# Shaping a helical minibinder against elongation factor Ts

The target, bacterial elongation factor Ts or a portion of it: MAAATSDDIKRLREETSCGVIDCKKALEEAKGDFNKAKEFLRKRGLEMAAKKSDRAVKEGRVETYIHTGNKIGVLVEVNCETDFVARNEDFCRFSREVAMHIAAMAPENVPALLQQLFVREPGKSIQDLLNELVAKIGENIVVSRFMRFKVGE

The starting binder, 80 residues long: MSLKEFEELIKFFNKNFKKFKKGDKAFHKKMDREFQKFNNKFLKLFESGEFTEELQELAKAFLKHMLKYLKFMRKFAEKQ

A model of the two together, with the target as the first chain:
Amino acid sequence: MAAATSDDIKRLREETSCGVIDCKKALEEAKGDFNKAKEFLRKRGLEMAAKKSDRAVKEGRVETYIHTGNKIGVLVEVNCETDFVARNEDFCRFSREVAMHIAAMAPENVPALLQQLFVREPGKSIQDLLNELVAKIGENIVVSRFMRFKVGE
Amino acid sequence: MSLKEFEELIKFFNKNFKKFKKGDKAFHKKMDREFQKFNNKFLKLFESGEFTEELQELAKAFLKHMLKYLKFMRKFAEKQ
Repeated sequence: MAAATSDDIKRLREETSCGVIDCKKALEEAKGDFNKAKEFLRKRGLEMAAKKSDRAVKEGRVETYIHTGNKIGVLVEVNCETDFVARNEDFCRFSREVAMHIAAMAPENVPALLQQLFVREPGKSIQDLLNELVAKIGENIVVSRFMRFKVGE
Repeated sequence: MSLKEFEELIKFFNKNFKKFKKGDKAFHKKMDREFQKFNNKFLKLFESGEFTEELQELAKAFLKHMLKYLKFMRKFAEKQ
């Protein structure tokens, strides 16, 4: 039926952070339907992350974000299994982006945060981003806690 | 971009919600394009400015409606 196009594969790679082979297979399985392929890859990432969800996480980092104007500040703890991953660039970038997102969206708690759509890329929830990171890195990763201060609150 | 512009987009979506629920492909493509355009403008404003109370309320409203849209789109993708 429908063939995967190179433009669709490139776009799917950019939107899902999956490899070329996985994106091509997803498009072929979805018969060229871009949104079906994207959902297939999201669910696969969820399944891969679920396999690691019981692993203890004792390492990690505390990330900070102060928004322009210095009226809003955030601290967030993101944990992983090893100190090696705690220094990994993808892990650190995720932590910084989550901190910025918390500043913007003021979630009530971690469960609410995980269900929010990511402000930088609202086609994905924070949980989706976390699942993608776990799938890529291969360690369990948890957003453990955060604090958000806003001047005058 | 302003809260008024965002509210007008949401009113348009709600007015045509029946087409959205029926899985009308042309309507879904139009709404995806409009939300993506709105999101790009919002993100640029968000990243370049201070968090005013108006911007924060806009961001919360935007995410709430985008989540509703995303949930429906995912249901259609699963059933096809």

The site centres on a nonpolar stretch of the target formed by Met100, Ala103, Ala104 and Met105, alongside a loop bearing Leu117, Val119, Arg120 and Pro122. The target's His67 and Ile72 lie toward one flank, and a charged helix carrying Glu39, Arg42 and Lys43 toward the other. The binder meets this surface with helices 2 and 3 and the loop between them.

All structures and binding changes described here are computed predictions, not laboratory measurements. Each round mutates the current lead, meaning the best design so far, and compares the variant with it.

## Helix 3 and the Pro122 loop

Round 1 tests F62Y in helix 3, where the binder's Phe62 rests against the target's Pro122. With F62Y in place, the target is predicted to be engaged about as well as by the starting design, which remains the current lead. Tyrosine keeps the proline contact, and the binder's Phe42 picks up the target's Met105. Either aromatic ring can cover a proline, so the hydroxyl probably adds little.

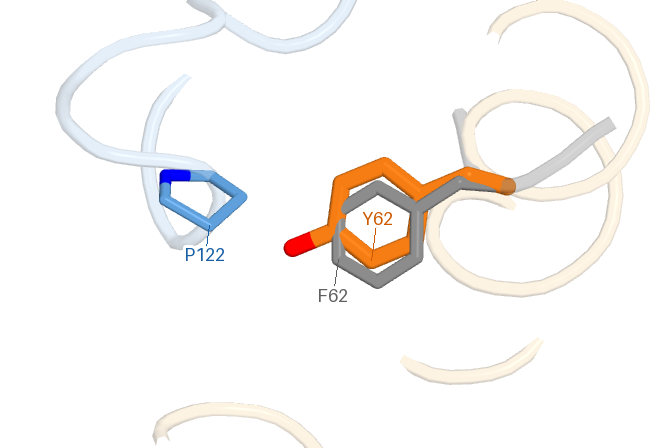
F62Y beside the target's Pro122, with the old side chain in gray, the new one in orange and target residues in blue. Only one of the repeated predictions is pictured each time, with dashes for its possible hydrogen bonds; the text counts only contacts that most of the models share.

Round 2 tries L67K at a helix 3 leucine that contacts the target's Leu117. Taken alone, the variant is expected to bind about as tightly as the current lead, and it is set aside. Lysine still touches Leu117, plausibly through the hydrocarbon part of its side chain, while a few contacts elsewhere come and go.

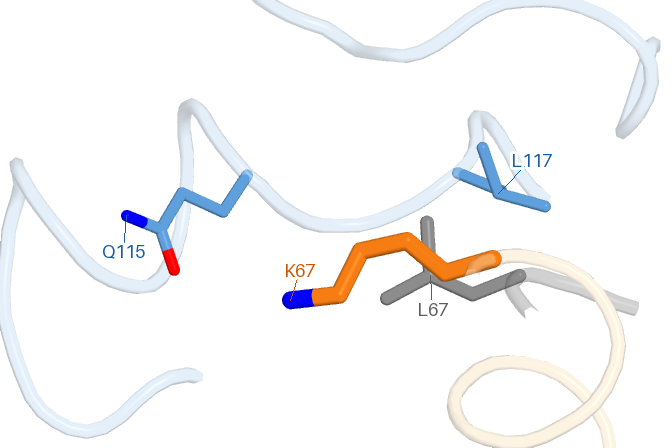
L67K with the target's Gln115 and Leu117.

## Salt bridges and the nonpolar centre

Round 3 introduces R74N. The binder's Arg74, in helix 3, forms salt bridges with the target's Glu39 and Asp128 and lies against its like-charged Arg42. R74N renders the binder far less potent in the prediction and is dropped. The variant cannot be placed on the target with confidence. Asparagine is short and neutral, so it presumably cannot replace a side chain that ties two acidic groups together.

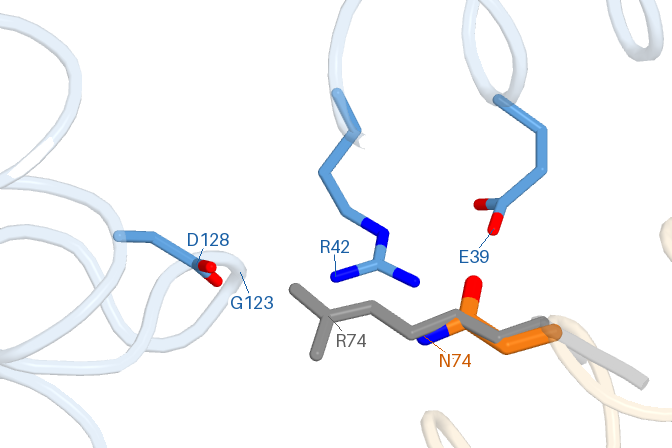
R74N among the target's Glu39, Arg42, Gly123 and Asp128.

Round 4 combines E47D+E78A. The binder's Glu47, in helix 2, pairs with the target's Arg120. Its Glu78, near the end of helix 3, pairs with the target's Lys43 but also sits near the acidic Glu39. Predicted binding is judged equivalent to that of the current lead, which stays. Asp47 preserves the salt bridge, Ala78 makes no lasting contact, and the binder's Met66 reaches the target's Pro122. Glu78's attraction and repulsion may roughly cancel.

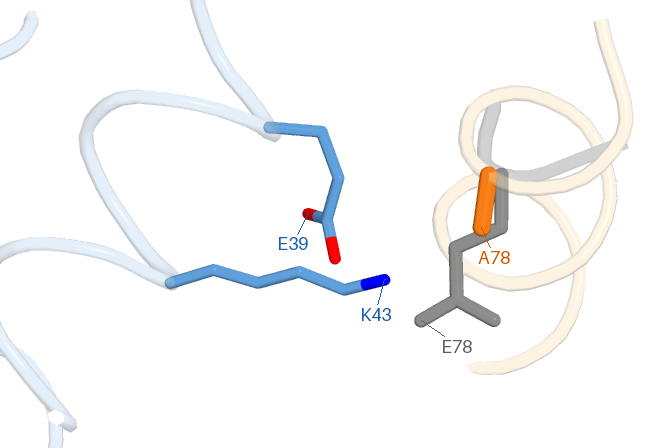
E78A with the target's Glu39 and Lys43.

Round 5 brings F46E+L63F. The binder's Phe46, in helix 2, covers the target's Met100 and Ala104, while its Leu63, in helix 3, touches Met105, Leu117 and Pro122. With both mutations in place, modelled engagement is far worse, and the pair is discarded. No reliable binding arrangement emerges. Burying a charge against nonpolar groups is usually costly, and a larger ring at 63 could crowd its neighbours, but the effects cannot be separated.

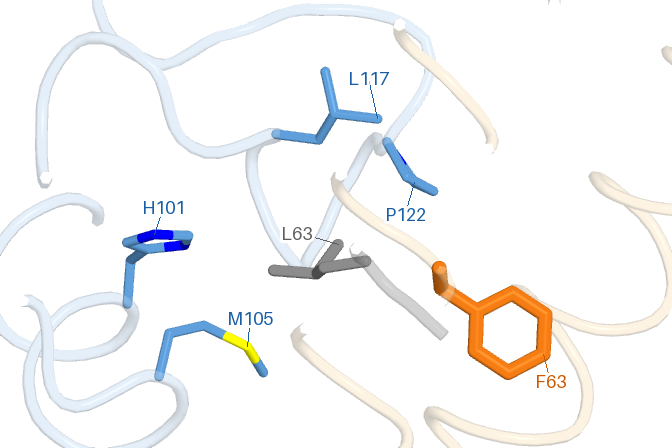
L63F, overlaid on the earlier design's pose, with the target's His101, Met105, Leu117 and Pro122.

Round 6 tests L63I+E78D, reshaping that same leucine and shortening the glutamate that pairs with the target's Lys43. The variant is predicted to bind less tightly than the current lead and is not kept. Its placement is uncertain. Isoleucine branches close to the backbone and aspartate has less reach, and both are less comfortable in a helix than the residues they replace, so either could contribute.

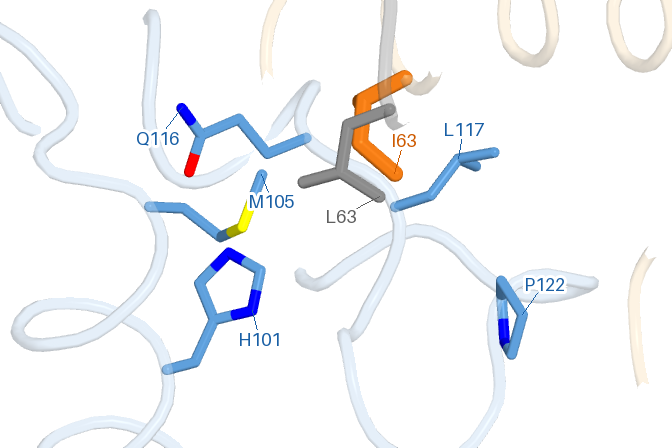
L63I with the target's Met105, Leu117 and Pro122.

## Along the rim of the site

Round 7 makes M73K in helix 3, where the binder's Met73 only grazes the target's Asn35. The mutation renders the binder more potent in the prediction, and the variant becomes the current lead.

Lys73 also only grazes Asn35, so its own contacts do not explain the gain. Elsewhere, the binder's Asn39 forms a hydrogen bond to the backbone of the target's Val119, and its Phe42 reaches Met105. The backbone of binder Phe46 bonds to the target's His67, which binder Phe51 no longer touches. Some of these shifts also appear in round 2 without benefit, so their role is unclear.

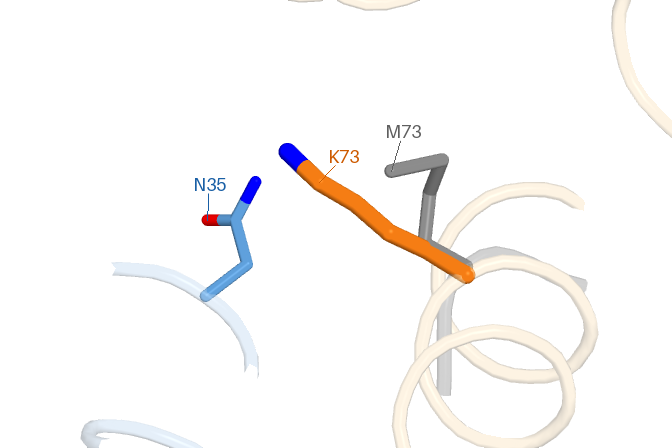
M73K beside the target's Asn35.

Round 8 applies E47W+R74L to the binder residues that form salt bridges with the target's Arg120, Glu39 and Asp128. Against the current lead, predicted binding is judged far worse, and the variant is dropped. It has no dependable pose. Neither replacement can pair with a charge. Losing Arg74 may be enough, given round 3, although the tryptophan's share is unknown.

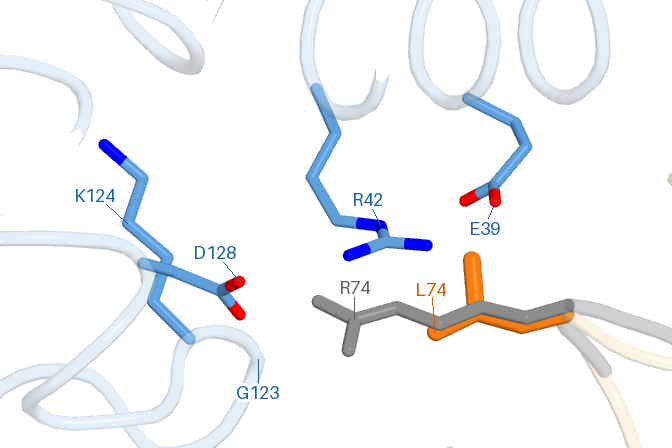
R74L, overlaid on the earlier design's pose, with the target's Glu39, Arg42 and Asp128.

Round 9 tests E53G early in helix 3, where the binder's Glu53 brushes the target's Lys150. With E53G in place, the target is expected to be engaged about as well as before, and the lead is unchanged. Glycine remains at the fringe of Lys150, suggesting that the acidic side chain contributes little.

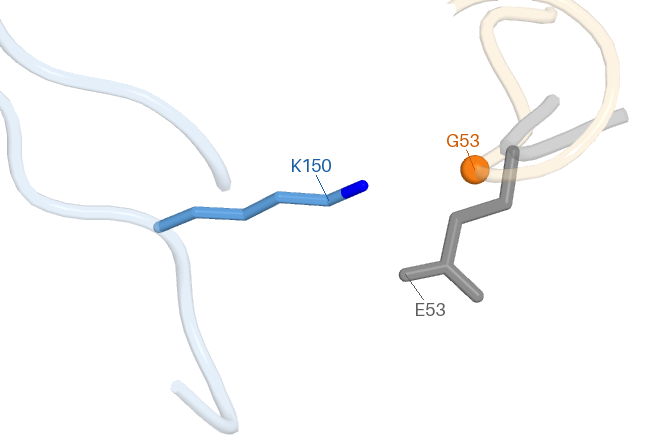
E53G near the target's Lys150.

Round 10 returns to L67K, now alongside Lys73, with the binder's Leu67 still against the target's Leu117. The variant is predicted to bind about as tightly as the current lead and is set aside. This time the lysine only skims the target's Gln115 and Leu117. The binder's Leu70 gains the target's Gly123, while its Phe42 and Phe46 lose Met105 and Ala103, respectively. Close packing at 67 appears dispensable.

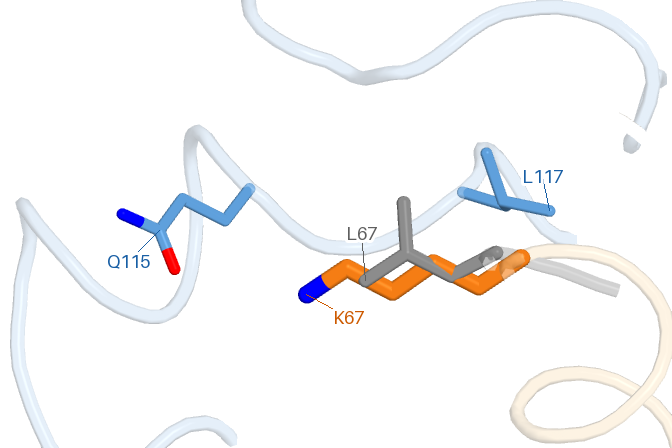
L67K on the Lys73 background, with the target's Gln115 and Leu117.

## Around Ala104 and Met105

Round 11 combines F46I+E47D. The binder's Phe46 now spans the target's His67, Met100, Ala103 and Ala104, and its Glu47 still pairs with Arg120. The pair renders the binder less potent in the prediction and is not kept. The complex is too uncertain to assign contacts. Since E47D is tolerated in round 4, suspicion falls on isoleucine, which lacks the ring's broad face, but F46I is not tested alone.

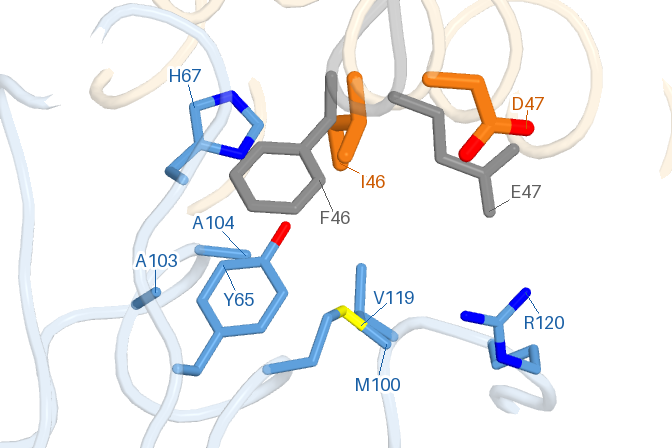
F46I+E47D, overlaid on the earlier design's pose, with the target's His67, Met100, Ala103, Ala104 and Arg120.

Round 12 tries A59G, removing a helix 3 methyl group that presses on the target's Met105. Predicted binding is judged better, and the variant takes over as the current lead. Gly59 hardly touches Met105, and the binder's Leu43 loses contact with the target's Arg120. These losses do not explain the gain. Glycine usually destabilizes helices, but here it may leave useful room for the methionine.

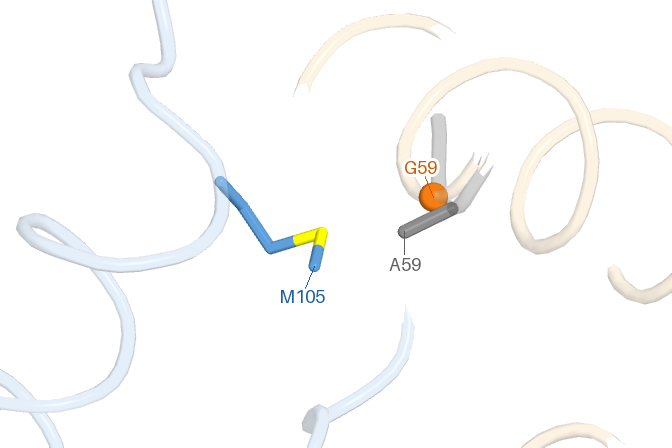
A59G beside the target's Met105.

Round 13 tests F42W+E47D in helix 2. The binder's Phe42 lies against the target's Met105 and Val119, and its Glu47 pairs with Arg120. With both mutations in place, the target is predicted to be engaged better, and both are carried forward.

Trp42 retains both nonpolar partners and Asp47 keeps the salt bridge. The binder's Leu43 regains the target's Arg120, while its Phe46 loses Ala103. The larger indole ring may fill the space more completely, though neither mutation can be credited alone.

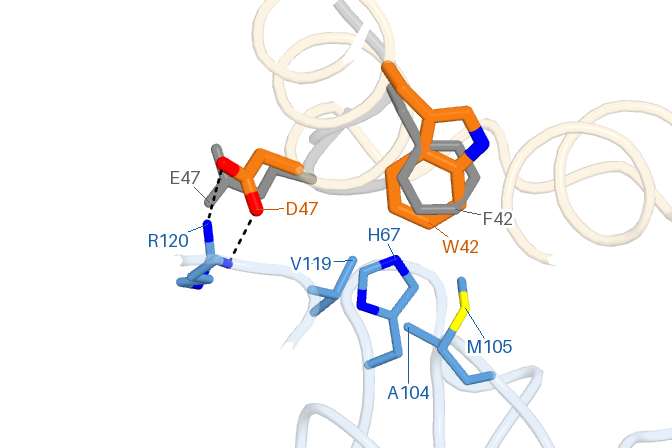
F42W+E47D with the target's Ala104, Met105, Val119 and Arg120.

Round 14 makes Q56N in helix 3, where the binder's Gln56 forms a hydrogen bond with the target's Arg148. Taken alone, the variant is expected to bind less tightly, so the current lead stands. Asn56 loses that bond and merely brushes the target's Ala104. It offers the same amide on a chain one carbon shorter, which probably leaves the arginine out of reach.

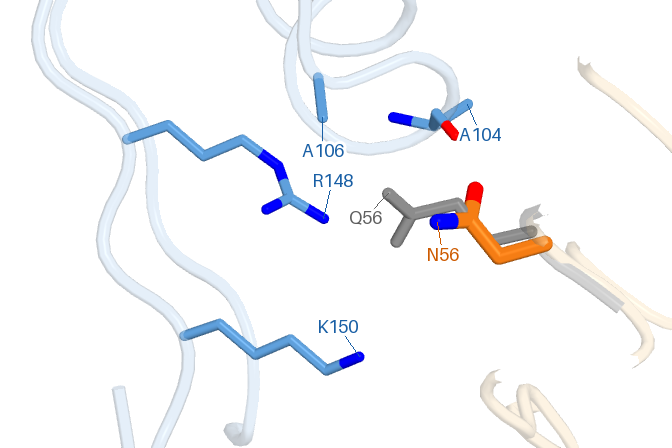
Q56N with the target's Ala104, Ala106, Arg148 and Lys150.

## The two flanks

Round 15 tests E53M at the binder glutamate that brushes the target's Lys150. In the prediction, it renders the binder neither more nor less potent, and it is not adopted. Methionine stays just as peripheral. Together with the glycine result, this suggests little preference for size or charge here.

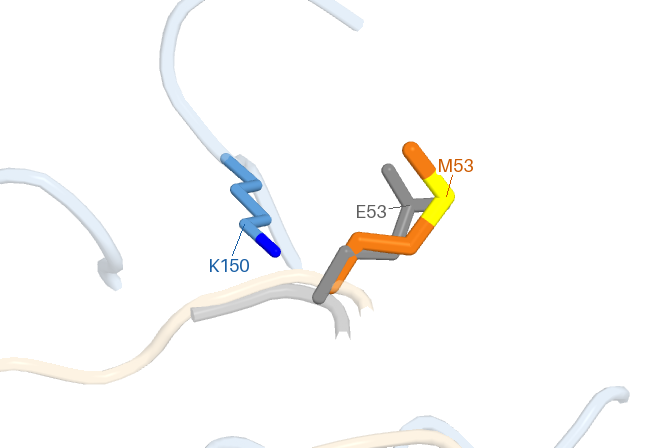
E53M near the target's Lys150.

Round 16 pairs D47S+L70Y. The binder's Asp47 forms the salt bridge with the target's Arg120, and its Leu70, in helix 3, rests on Gly123. Predicted binding is judged equivalent, leaving the current lead in place. Ser47 has no persistent partner, while Tyr70 covers the target's Pro122 as well as Gly123. Either the added packing offsets the lost bridge, or neither matters much.

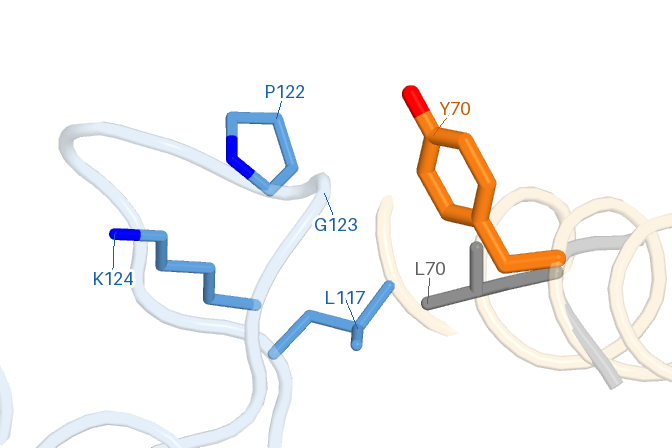
L70Y with the target's Leu117, Pro122, Gly123 and Lys124.

Round 17 tries E78L at the binder glutamate caught between the target's Lys43 and Glu39. With E78L in place, modelled engagement is better, and the variant becomes the current lead. Leucine gives up the salt bridge, removes the like-charge encounter and settles against the target's Glu39 and Phe40. Alanine also removes the charge in round 4, as part of a pair that brings no gain, so the new nonpolar packing probably matters.

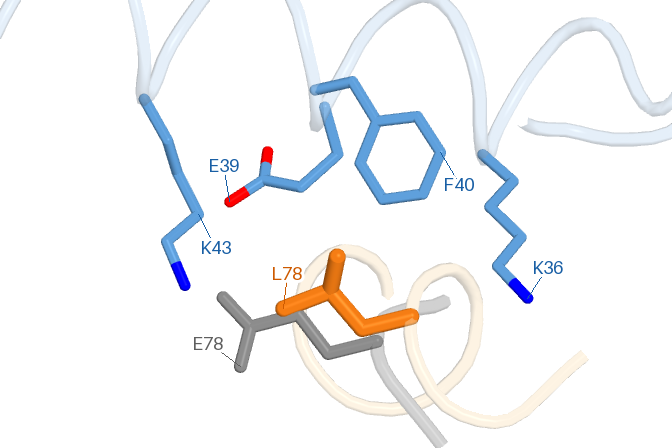
E78L with the target's Lys36, Glu39, Phe40 and Lys43.

Round 18 makes S48A at the end of helix 2, where the binder's Ser48 scarcely touches the target's Thr68. The variant is expected to bind about as tightly as the current lead and is set aside. Alanine is equally marginal. The hydrogen bond from binder Gln56 to target Arg148 also disappears, a caution against attributing round 14 entirely to that bond.

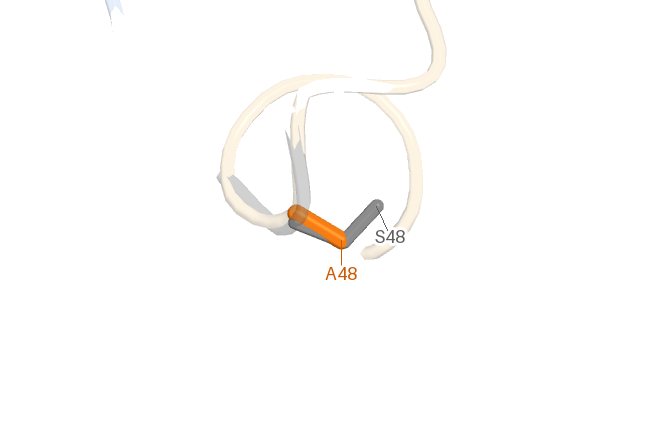
S48A, with no target residue close enough to be drawn.

Round 19 introduces A77E in helix 3, where the binder's Ala77 now sits against the target's Asn35. The mutation renders the binder less potent in the prediction and is dropped. Glu77 keeps the Asn35 contact, but the binder's Arg74 loses its salt bridge to the target's Asp128 and its packing against Arg42, and Leu78 slips off the target's Phe40. The new carboxylate, one helical turn from Arg74, may compete for that arginine or nudge the helix end aside.

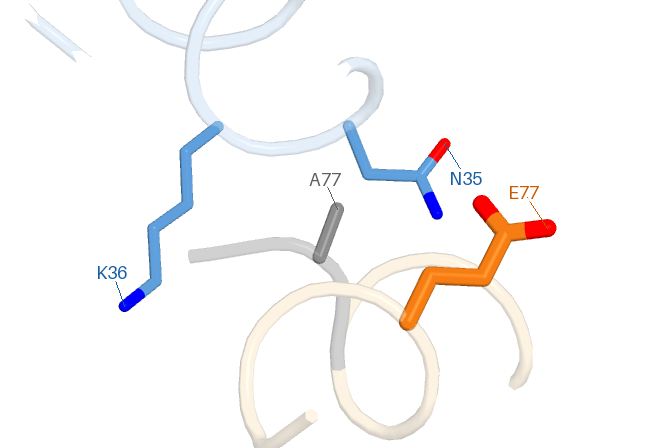
A77E with the target's Asn35 and Lys36.

## The assembled interface

The best design is the lead from round 17, carrying F42W+E47D+A59G+M73K+E78L. It is predicted to bind far better than the starting design, and its interface is modelled with confidence.

Its sequence: MSLKEFEELIKFFNKNFKKFKKGDKAFHKKMDREFQKFNNKWLKLFDSGEFTEELQELGKAFLKHMLKYLKFKRKFALKQ

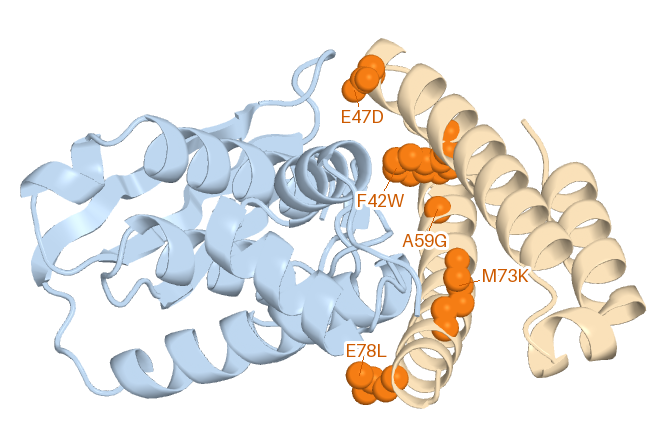
The complete final complex, with the target in pale blue, the binder in pale orange and the side chains that differ from the start as orange spheres.

## What this target wants from a binder

The predictions favor a nonpolar centre. The binder's Trp42 and Phe46 spread over the target's Met100, Ala104, Met105 and Val119, flanked by binder Phe51 against Ile72 and binder Leu63 against Met105 and Leu117. Every variant altering 46 or 63 fares worse, although each carries a second mutation. Nearby, glycine is preferred to alanine at 59.

Among polar contacts, the clearest preference is for arginine at binder position 74, bridging the target's Glu39 and Asp128. Glutamine suits 56, within reach of the target's Arg148. Either acidic residue at 47 can pair with the target's Arg120, and serine is tolerated there alongside Tyr70. Leucine at 78 is favored against the target's Glu39 and Phe40, as is lysine at 73, for reasons the contacts leave open.

Binder positions 48, 53, 62 and 67 accept the substitutions tried with little predicted effect. The changes to avoid are removing Arg74, shortening Gln56, placing glutamate at 77 and, more tentatively, disturbing Phe46 or Leu63.